# Editing a minibinder against an HTH hxlR-type domain-containing protein

The surface this binder covers is a largely nonpolar patch of helices, bordered by loops and a few charged side chains. It belongs to an HTH hxlR-type domain-containing protein, and the 93-residue minibinder meets it mainly through its second helix. All structures and outcomes here are computed predictions, with no experimental measurements behind them.

Target sequence: MERKISDEECPVRKSMQIFAGKWTLLIIFQINRRIIRYGELKRAIPGISEKMLIDELKFLCGKGLIKKKQYPEVPPRVEYSLTPLGEKVLPIIDEIAKFGMENL

Starting binder: SDNVPSPDETDEEKIARLTRQLRRLIRQARRYGRNARRHLRRYEALVAAGDDSEDAKREKDEAAYNIAMNRFFRKFARRTIRRIRRELRELRQ

Backbone model:
Amino acid sequence: MERKISDEECPVRKSMQIFAGKWTLLIIFQINRRIIRYGELKRAIPGISEKMLIDELKFLCGKGLIKKKQYPEVPPRVEYSLTPLGEKVLPIIDEIAKFGMENL
Amino acid sequence: SDNVPSPDETDEEKIARLTRQLRRLIRQARRYGRNARRHLRRYEALVAAGDDSEDAKREKDEAAYNIAMNRFFRKFARRTIRRIRRELRELRQ
């Protein structure tokens, strides 16, 4: 008797919908276990377009992987950090990087 | 593989294995740094050229991504180097 797992319900496929994003893991890695300002994050990824970074941050916020905090300053200060769920991605990034460096 | 610990590995064998791994990672980190600088120069040249064609935009995006990827791997290699250096210090006490 075959155990059925549909492609849309597969936990691996669901995870890859997040991880396969071009900039997604790099952004999570750059945020790390710190609170980082938008400008610092953008400078940490030279050449990334404003549009791409904003879109990726919206996506990650929408997935509950990062949180955004805006402070009422002039000009406004915006900070990002990983949620507890987002922090679970860090060891996954470590293993992907380890595999690539050691085997590819 | 010399990167895979043996269950009955001696401390001397572990030191040798970690030392080989450390040397490889240092070379890799240097290569990632050189690659990142090469792609940065490419990115800067494309910006300076001022070409607004779709091909130029694609090349700039690719260069930017390669800068980020090489810096990512360099950071990760450096972190791993620090961990291995600490482990070697502990084994040599």

Edits always refer to binder residues. Each candidate is made from, and compared with, the baseline: the best design so far.

## Candidate 1: F76→L

Binder F76, on helix 2, lies against target D94, A97, K98 and M101. Evaluated with F76→L, the binder is predicted to bind far more weakly than the baseline.

No reliable bound arrangement emerges. Leucine is hydrophobic but smaller than phenylalanine, so the starting design may depend on the ring's broad contact with this target helix.

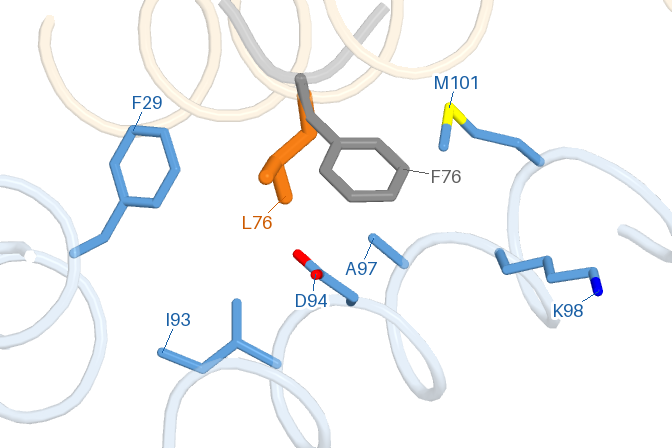
F76→L beside target F29, I93, D94, A97, K98 and M101, with the old side chain gray, the new one orange and target residues blue. In every panel, a dashed line is a polar contact in that particular model; some don't hold up in repeat predictions, and the text doesn't count them.

## Candidate 2: Q28→W, Y65→F, F72→E

On helix 1, binder Q28 hydrogen-bonds to the backbone of target M101. On helix 2, Y65 rests on target K22 and W23, and F72 on target L26, F29, I93 and A97. The Q28→W, Y65→F, F72→E variant is modelled to engage the target far less strongly than the baseline does.

Its placement is uncertain. Burying a carboxylate among nonpolar residues is a likely cost, though the other edits may contribute.

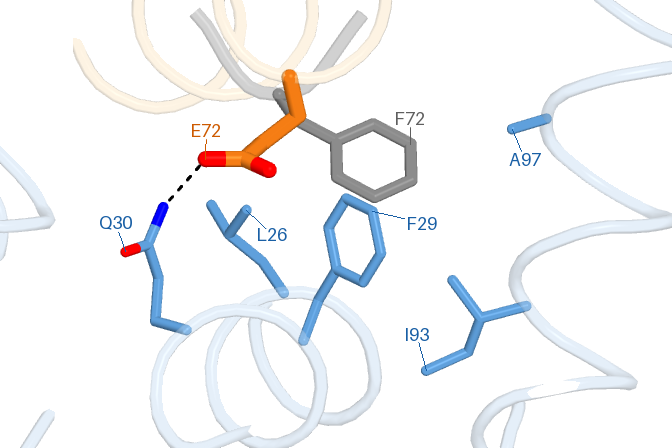
F72→E among target L26, F29, Q30, I93 and A97.

## Candidate 3: Y65→W, F72→Y, F76→Y

These edits keep three binder positions aromatic: Y65 beside target K22 and W23, F72 on the patch around target L26 and F29, and F76 near target A97 and M101. The predicted verdict is severely detrimental.

The binder has no dependable pose. The new hydroxyls may lack room or hydrogen-bond partners on this nonpolar surface, but their effect cannot be separated from the tryptophan's.

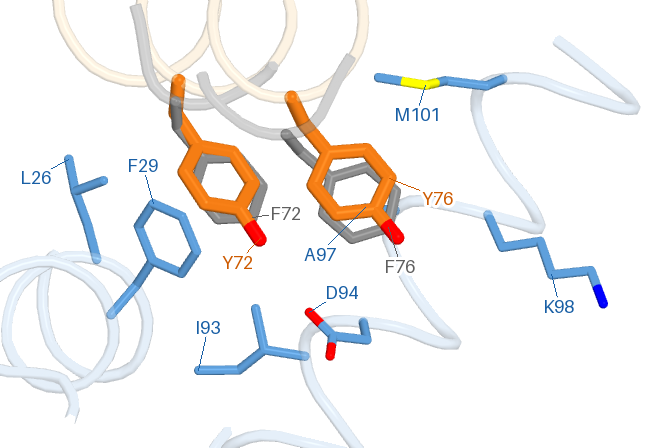
F76→Y and F72→Y with target L26, F29, I93, A97 and M101.

## Candidate 4: A64→L, Y65→F, R79→L

Along binder helix 2, A64 sits against target G47, Y65 touches target K22 and W23, and R79 forms a salt bridge with target D94. Against the baseline, the computed binding outcome for these edits is a large loss.

The new contacts cannot be read with confidence. Leucine could crowd the target loop at one end of the interface, while at the other it cannot replace arginine's charge.

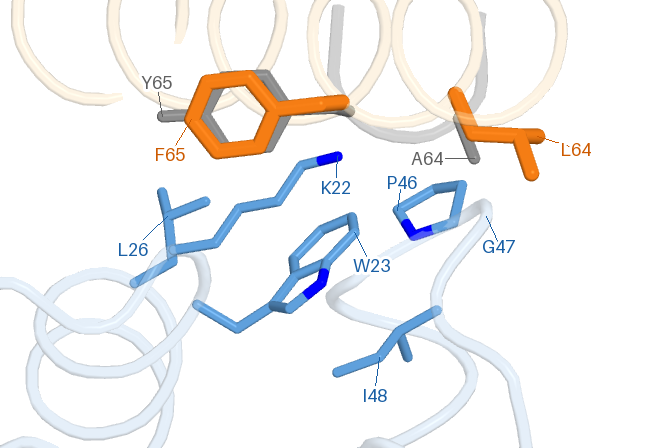
Y65→F and A64→L near target K22, W23, L26 and P46 to I48.

## Candidate 5: M69→Q

Binder M69, on helix 2, only grazes target L26. When you put M69→Q into the binder, predicted affinity falls sharply.

No convincing complex is found, which so slight a contact does not readily explain. A polar amide may be poorly tolerated at the edge of the hydrophobic patch. The starting design remains the baseline.

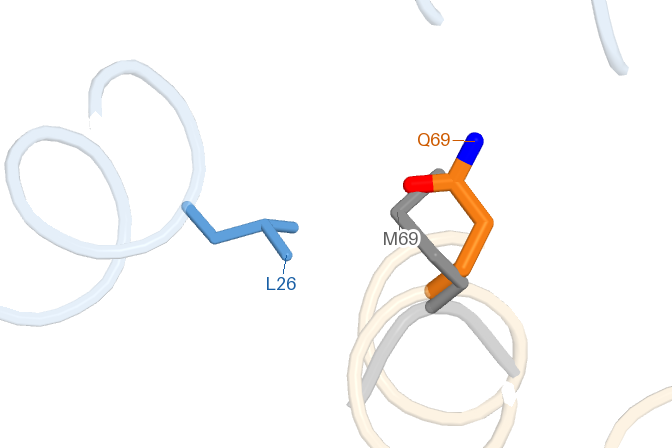
M69→Q next to target L26.

## Candidate 6: Y43→V, F72→M

Binder Y43 reaches from helix 1 to target G47, while F72 contacts target L26, F29, I93 and A97. Evaluated with Y43→V and F72→M, the binder is expected to bind more strongly than the baseline.

V43 just brushes target G47, and M72 keeps target L26 and F29. Elsewhere, binder Y65 gains contact with target L26, and binder I67 with target P46. Slimmer nonpolar side chains may let helix 2 settle more closely, although neither edit can be credited alone. Both are carried forward.

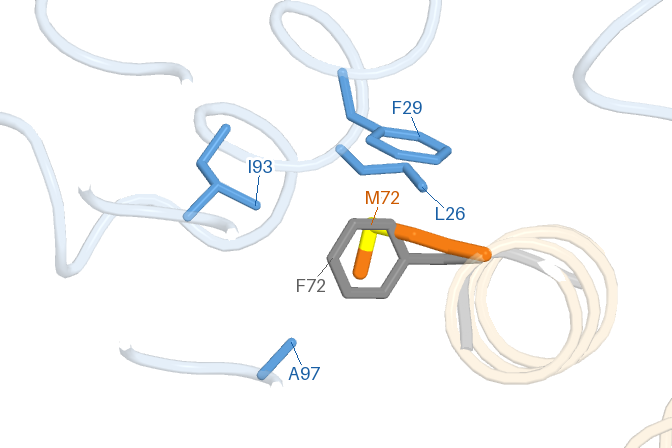
F72→M among target L26, F29, I93 and A97.

## Candidate 7: E44→R, A63→S, M69→A

Binder E44 on helix 1 and A63 on helix 2 make no lasting contact with the target, and M69 skims target L26. The computed verdict on this variant is inconsequential.

R44 and S63 likewise find no steady partner, while A69 sits against target L26. Methionine's length appears dispensable here, which suggests that polarity is the trouble with glutamine. These edits are not adopted.

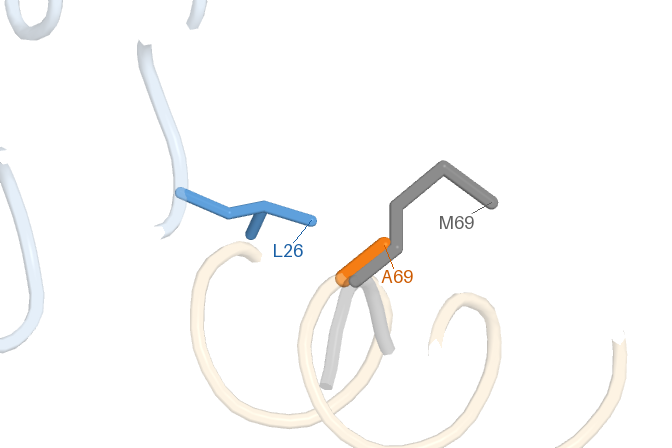
M69→A next to target L26.

## Candidate 8: F76→L

In the baseline carrying V43 and M72, binder F76 touches target F29, I93, D94, A97 and M101. With that design for comparison, the predicted binding outcome for F76→L is a wash.

L76 retains only target F29, so the contacts do not explain the tolerance. The same edit is very costly in candidate 1; perhaps the interface now has enough support elsewhere to depend less on this ring. An edit's effect can change with its background. F76 stays.

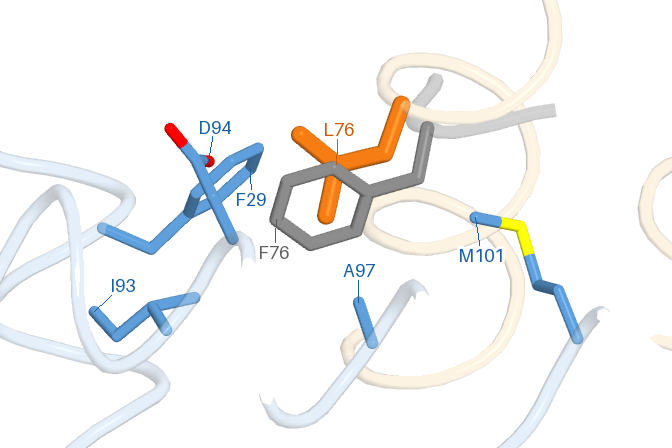
F76→L with target F29, I93, D94, A97 and M101.

## Candidate 9: A68→E, M72→G, F76→S

On successive turns of binder helix 2, A68 meets target L26, M72 meets target L26 and F29, and F76 spans target F29 and the helix bearing A97. With these edits in the binder, modelled affinity drops steeply.

No trustworthy pose remains. The edits probably dismantle the hydrophobic face by adding charge and stripping away nonpolar surface, and glycine may also loosen the helix.

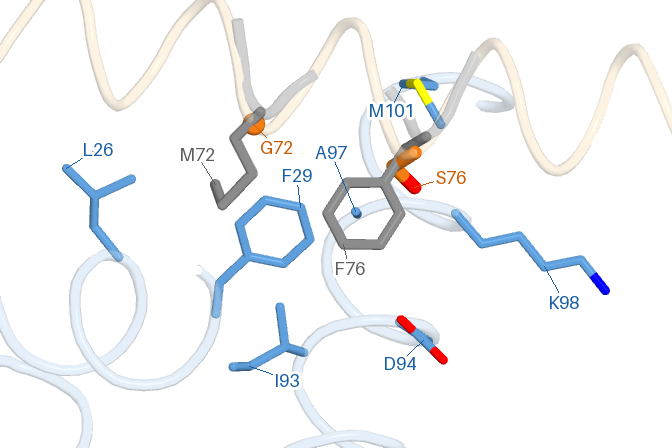
F76→S and M72→G, laid onto the earlier design's pose, near target L26, F29, I93, A97 and M101.

## Candidate 10: K60→L, D61→Q

Both binder positions are on helix 2, where K60 lightly touches target G47 and D61 skims target W23, I48, S49 and M52. Evaluated with K60→L and D61→Q, the binder is predicted to bind much more weakly than the baseline.

Its position on the target is unresolved. Such faint contacts do not account for the loss, though one or both charges may help orient this end of the helix.

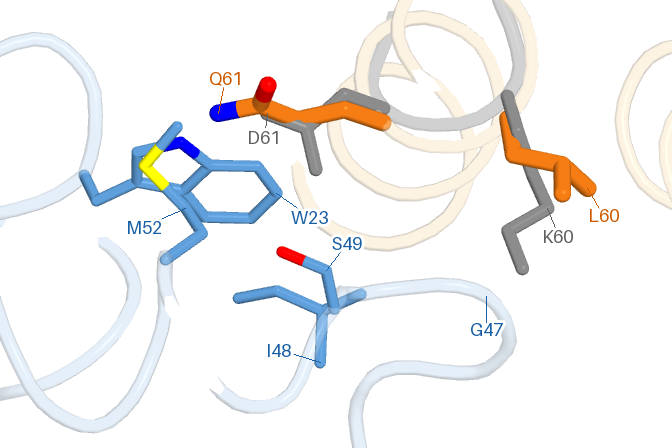
D61→Q and K60→L, laid onto the earlier design's pose, near target W23, G47, I48, S49 and M52.

## Candidate 11: K57→Q, Y65→W, M69→A

On binder helix 2, K57 has no steady partner, Y65 lies on target K22, W23 and L26, and M69 grazes target L26. The K57→Q, Y65→W, M69→A variant is computed to engage the target more strongly than the baseline does.

W65 keeps the tyrosine's contacts and adds a hydrogen bond to the backbone of target K22. Q57 reaches target S49, A69 rests on target L26, and binder D61 gains a hydrogen bond to target S49. Better anchoring on the loops plausibly explains the shared gain. Y65→W also appears in candidate 3, which shifts suspicion there toward the tyrosines. All three edits enter the baseline.

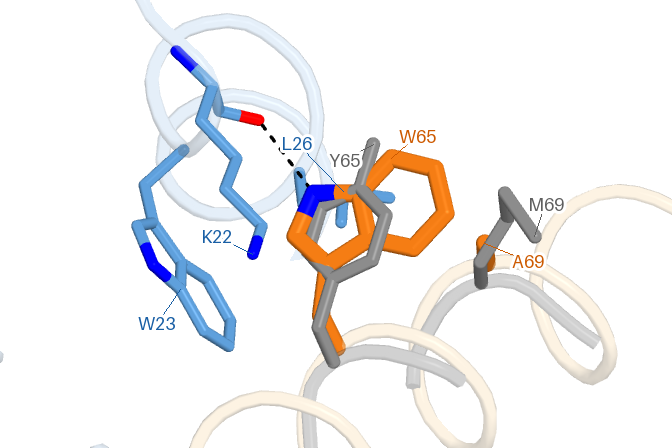
Y65→W and M69→A with target K22, W23 and L26.

## Candidate 12: A77→G, R79→K

Farther along helix 2, binder A77 has a glancing contact with target M101, and R79 pairs with target D94. The predicted verdict on A77→G with R79→K is detrimental.

G77 still brushes target M101, but K79 hardly reaches target D94 and the salt bridge is gone. Lysine keeps the charge yet may lack the reach and geometry of arginine's guanidinium group. Glycine could also destabilize the helix. Neither edit is kept.

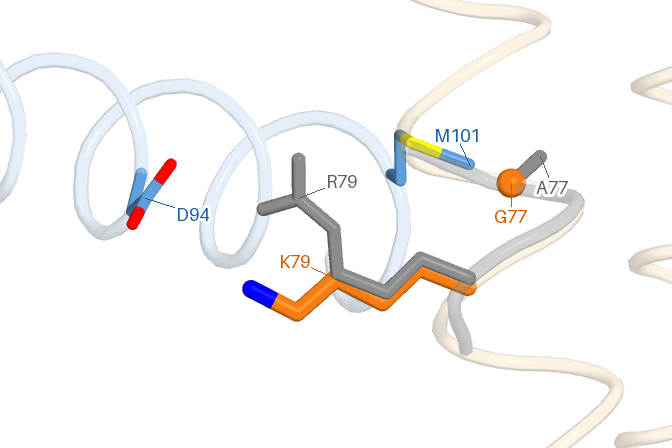
R79→K and A77→G beside target D94 and M101.

## Candidate 13: D61→H, F76→W

Binder D61 now hydrogen-bonds to the backbone and side chain of target S49 and touches target M52. F76 covers target F29, I93, D94, A97 and M101. Relative to the baseline, the expected binding outcome is a heavy loss.

H61 makes only fleeting contacts. W76 hydrogen-bonds to target D94 but leaves target F29 and I93. Although binder Q28 gains packing against target M101, binder V43, Q57 and A64 lose contacts along the target loop from G47 to S49. The new bond apparently cannot offset a weaker hold on the loop and the nonpolar patch. The baseline stands.

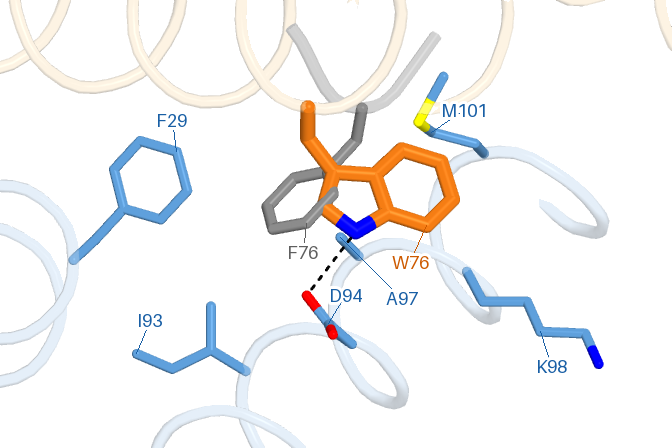
F76→W among target F29, I93, D94, A97, K98 and M101.

## Candidate 14: K75→F

Binder K75, on helix 2, leans on target F29. When you put K75→F into the binder, predicted affinity rises.

F75 contacts the same residue, while binder M72 gains target I93 and binder F73 gains target G100. An aromatic ring is probably a better neighbor for the target's phenylalanine than a charged chain, and it seems to seat the adjoining residues more snugly. This edit acts alone, so the gain is its own, and it is carried forward.

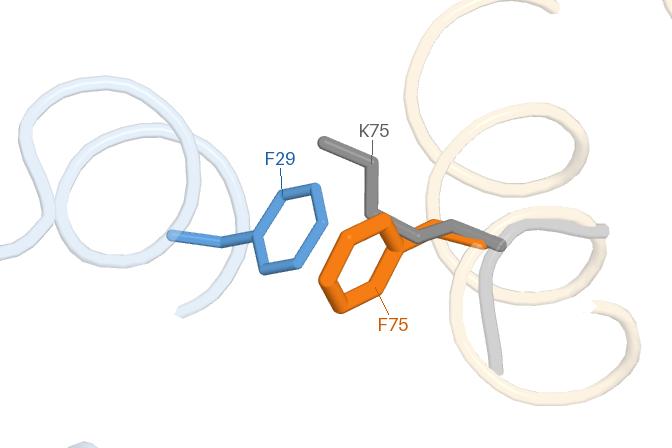
K75→F beside target F29.

## Candidate 15: D61→R, W65→F

Binder D61 hydrogen-bonds to target S49, and W65 to the backbone of target K22. Evaluated with D61→R and W65→F, the binder is modelled to bind far more weakly than the baseline.

R61 touches target M52 and F65 still covers target K22, W23 and L26, but the hydrogen bonds vanish. Binder A64 also loses target I48, and binder F73 loses target G100. Arginine cannot accept hydrogen bonds as aspartate does, and phenylalanine has no ring NH to donate, so packing alone seems insufficient at this pair of positions. The edits are dropped.

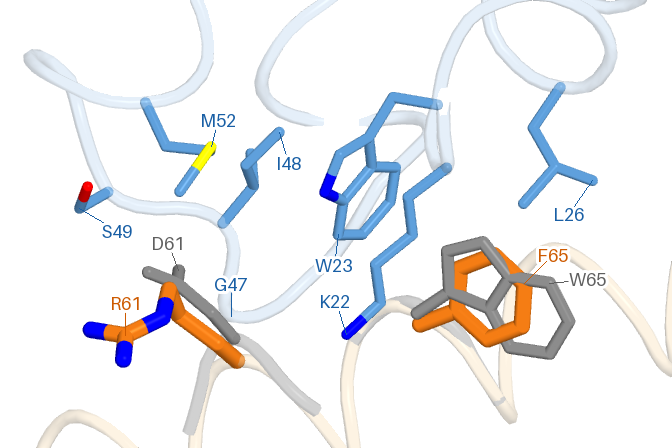
W65→F and D61→R near target K22, W23, L26, S49 and M52.

## Candidate 16: A64→L

Binder A64, on helix 2, nestles against target G47 and I48. The A64→L variant is predicted to engage the target far less strongly than the baseline does.

No clear binding mode is found. The helix likely passes too close to the loop to admit leucine, which could also be enough to explain candidate 4. A64 stays.

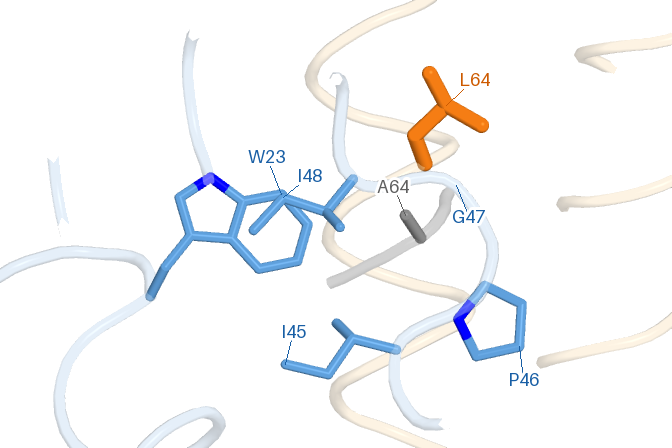
A64→L facing target W23, I45, P46, G47 and I48.

## Candidate 17: Q57→K, W65→Y, A69→M

These edits restore the starting residues where binder Q57 touches target S49, W65 bonds to the backbone of target K22, and A69 meets target L26. The computed verdict is detrimental.

Y65 keeps the packing without the hydrogen bond, M69 still contacts target L26, and K57 has no stable partner. Binder M72 loses target I93, and binder F73 loses target G100. The edits of candidate 11 thus seem to help as a group even with F75 present, and they remain.

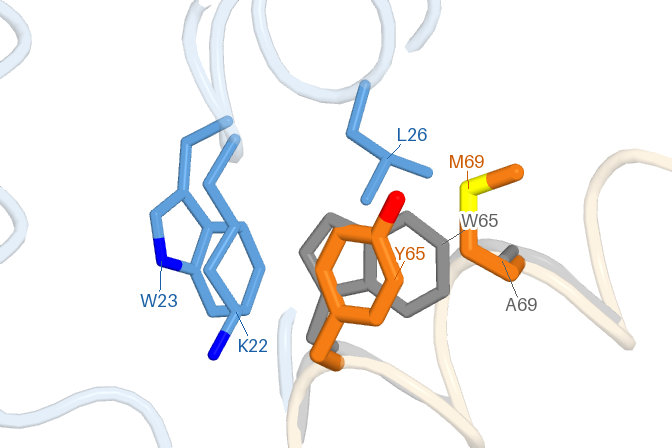
W65→Y and A69→M with target K22, W23 and L26.

## The resulting design

The best design is candidate 14, carrying Y43→V, K57→Q, Y65→W, M69→A, F72→M and K75→F. It is predicted to bind far better than the starting design, and its interface is modelled with confidence.

Final binder: SDNVPSPDETDEEKIARLTRQLRRLIRQARRYGRNARRHLRRVEALVAAGDDSEDAQREKDEAAWNIAANRMFRFFARRTIRRIRRELRELRQ

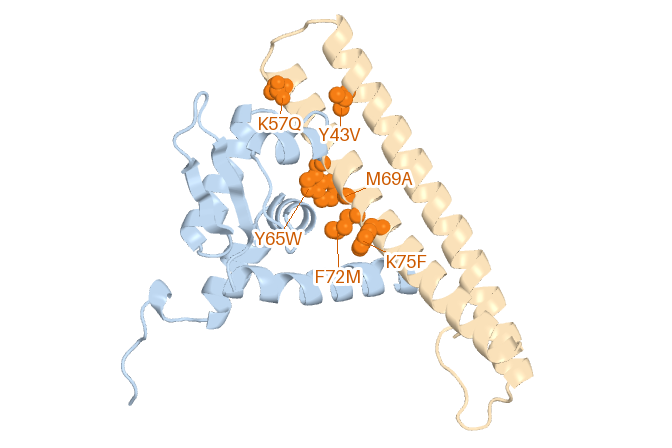
The final complex, with the target pale blue, the binder pale orange and side chains that differ from the start as orange spheres.

## What this target wants from a binder

The predictions favor a helix with a hydrophobic face over target L26, F29, I93, A97 and M101. Binder M72, F73, F75 and F76 supply its bulk, with small alanines at 68 and 69. Phenylalanine at 75 is the only improvement traced to a single edit. Phenylalanine is also the safer choice at 76, where tolerance of leucine depends on the background.

At the target's loops, the predictions favor close approach and hydrogen bonds: alanine at binder 64 against target G47 and I48, aspartate at 61 for target S49, and tryptophan at 65 for the backbone of target K22. Binder V43 and Q57 sit alongside, though neither is tested alone. At the opposite end, binder R79 pairs with target D94, and binder Q28 bonds to the backbone of target M101.

The clearest things to avoid are leucine's bulk at binder 64 and glutamine's polarity at 69. On the less direct evidence of combined edits, the predictions also disfavor polar groups at 68, 72 and 76, glycine within helix 2, and replacement of D61 or R79.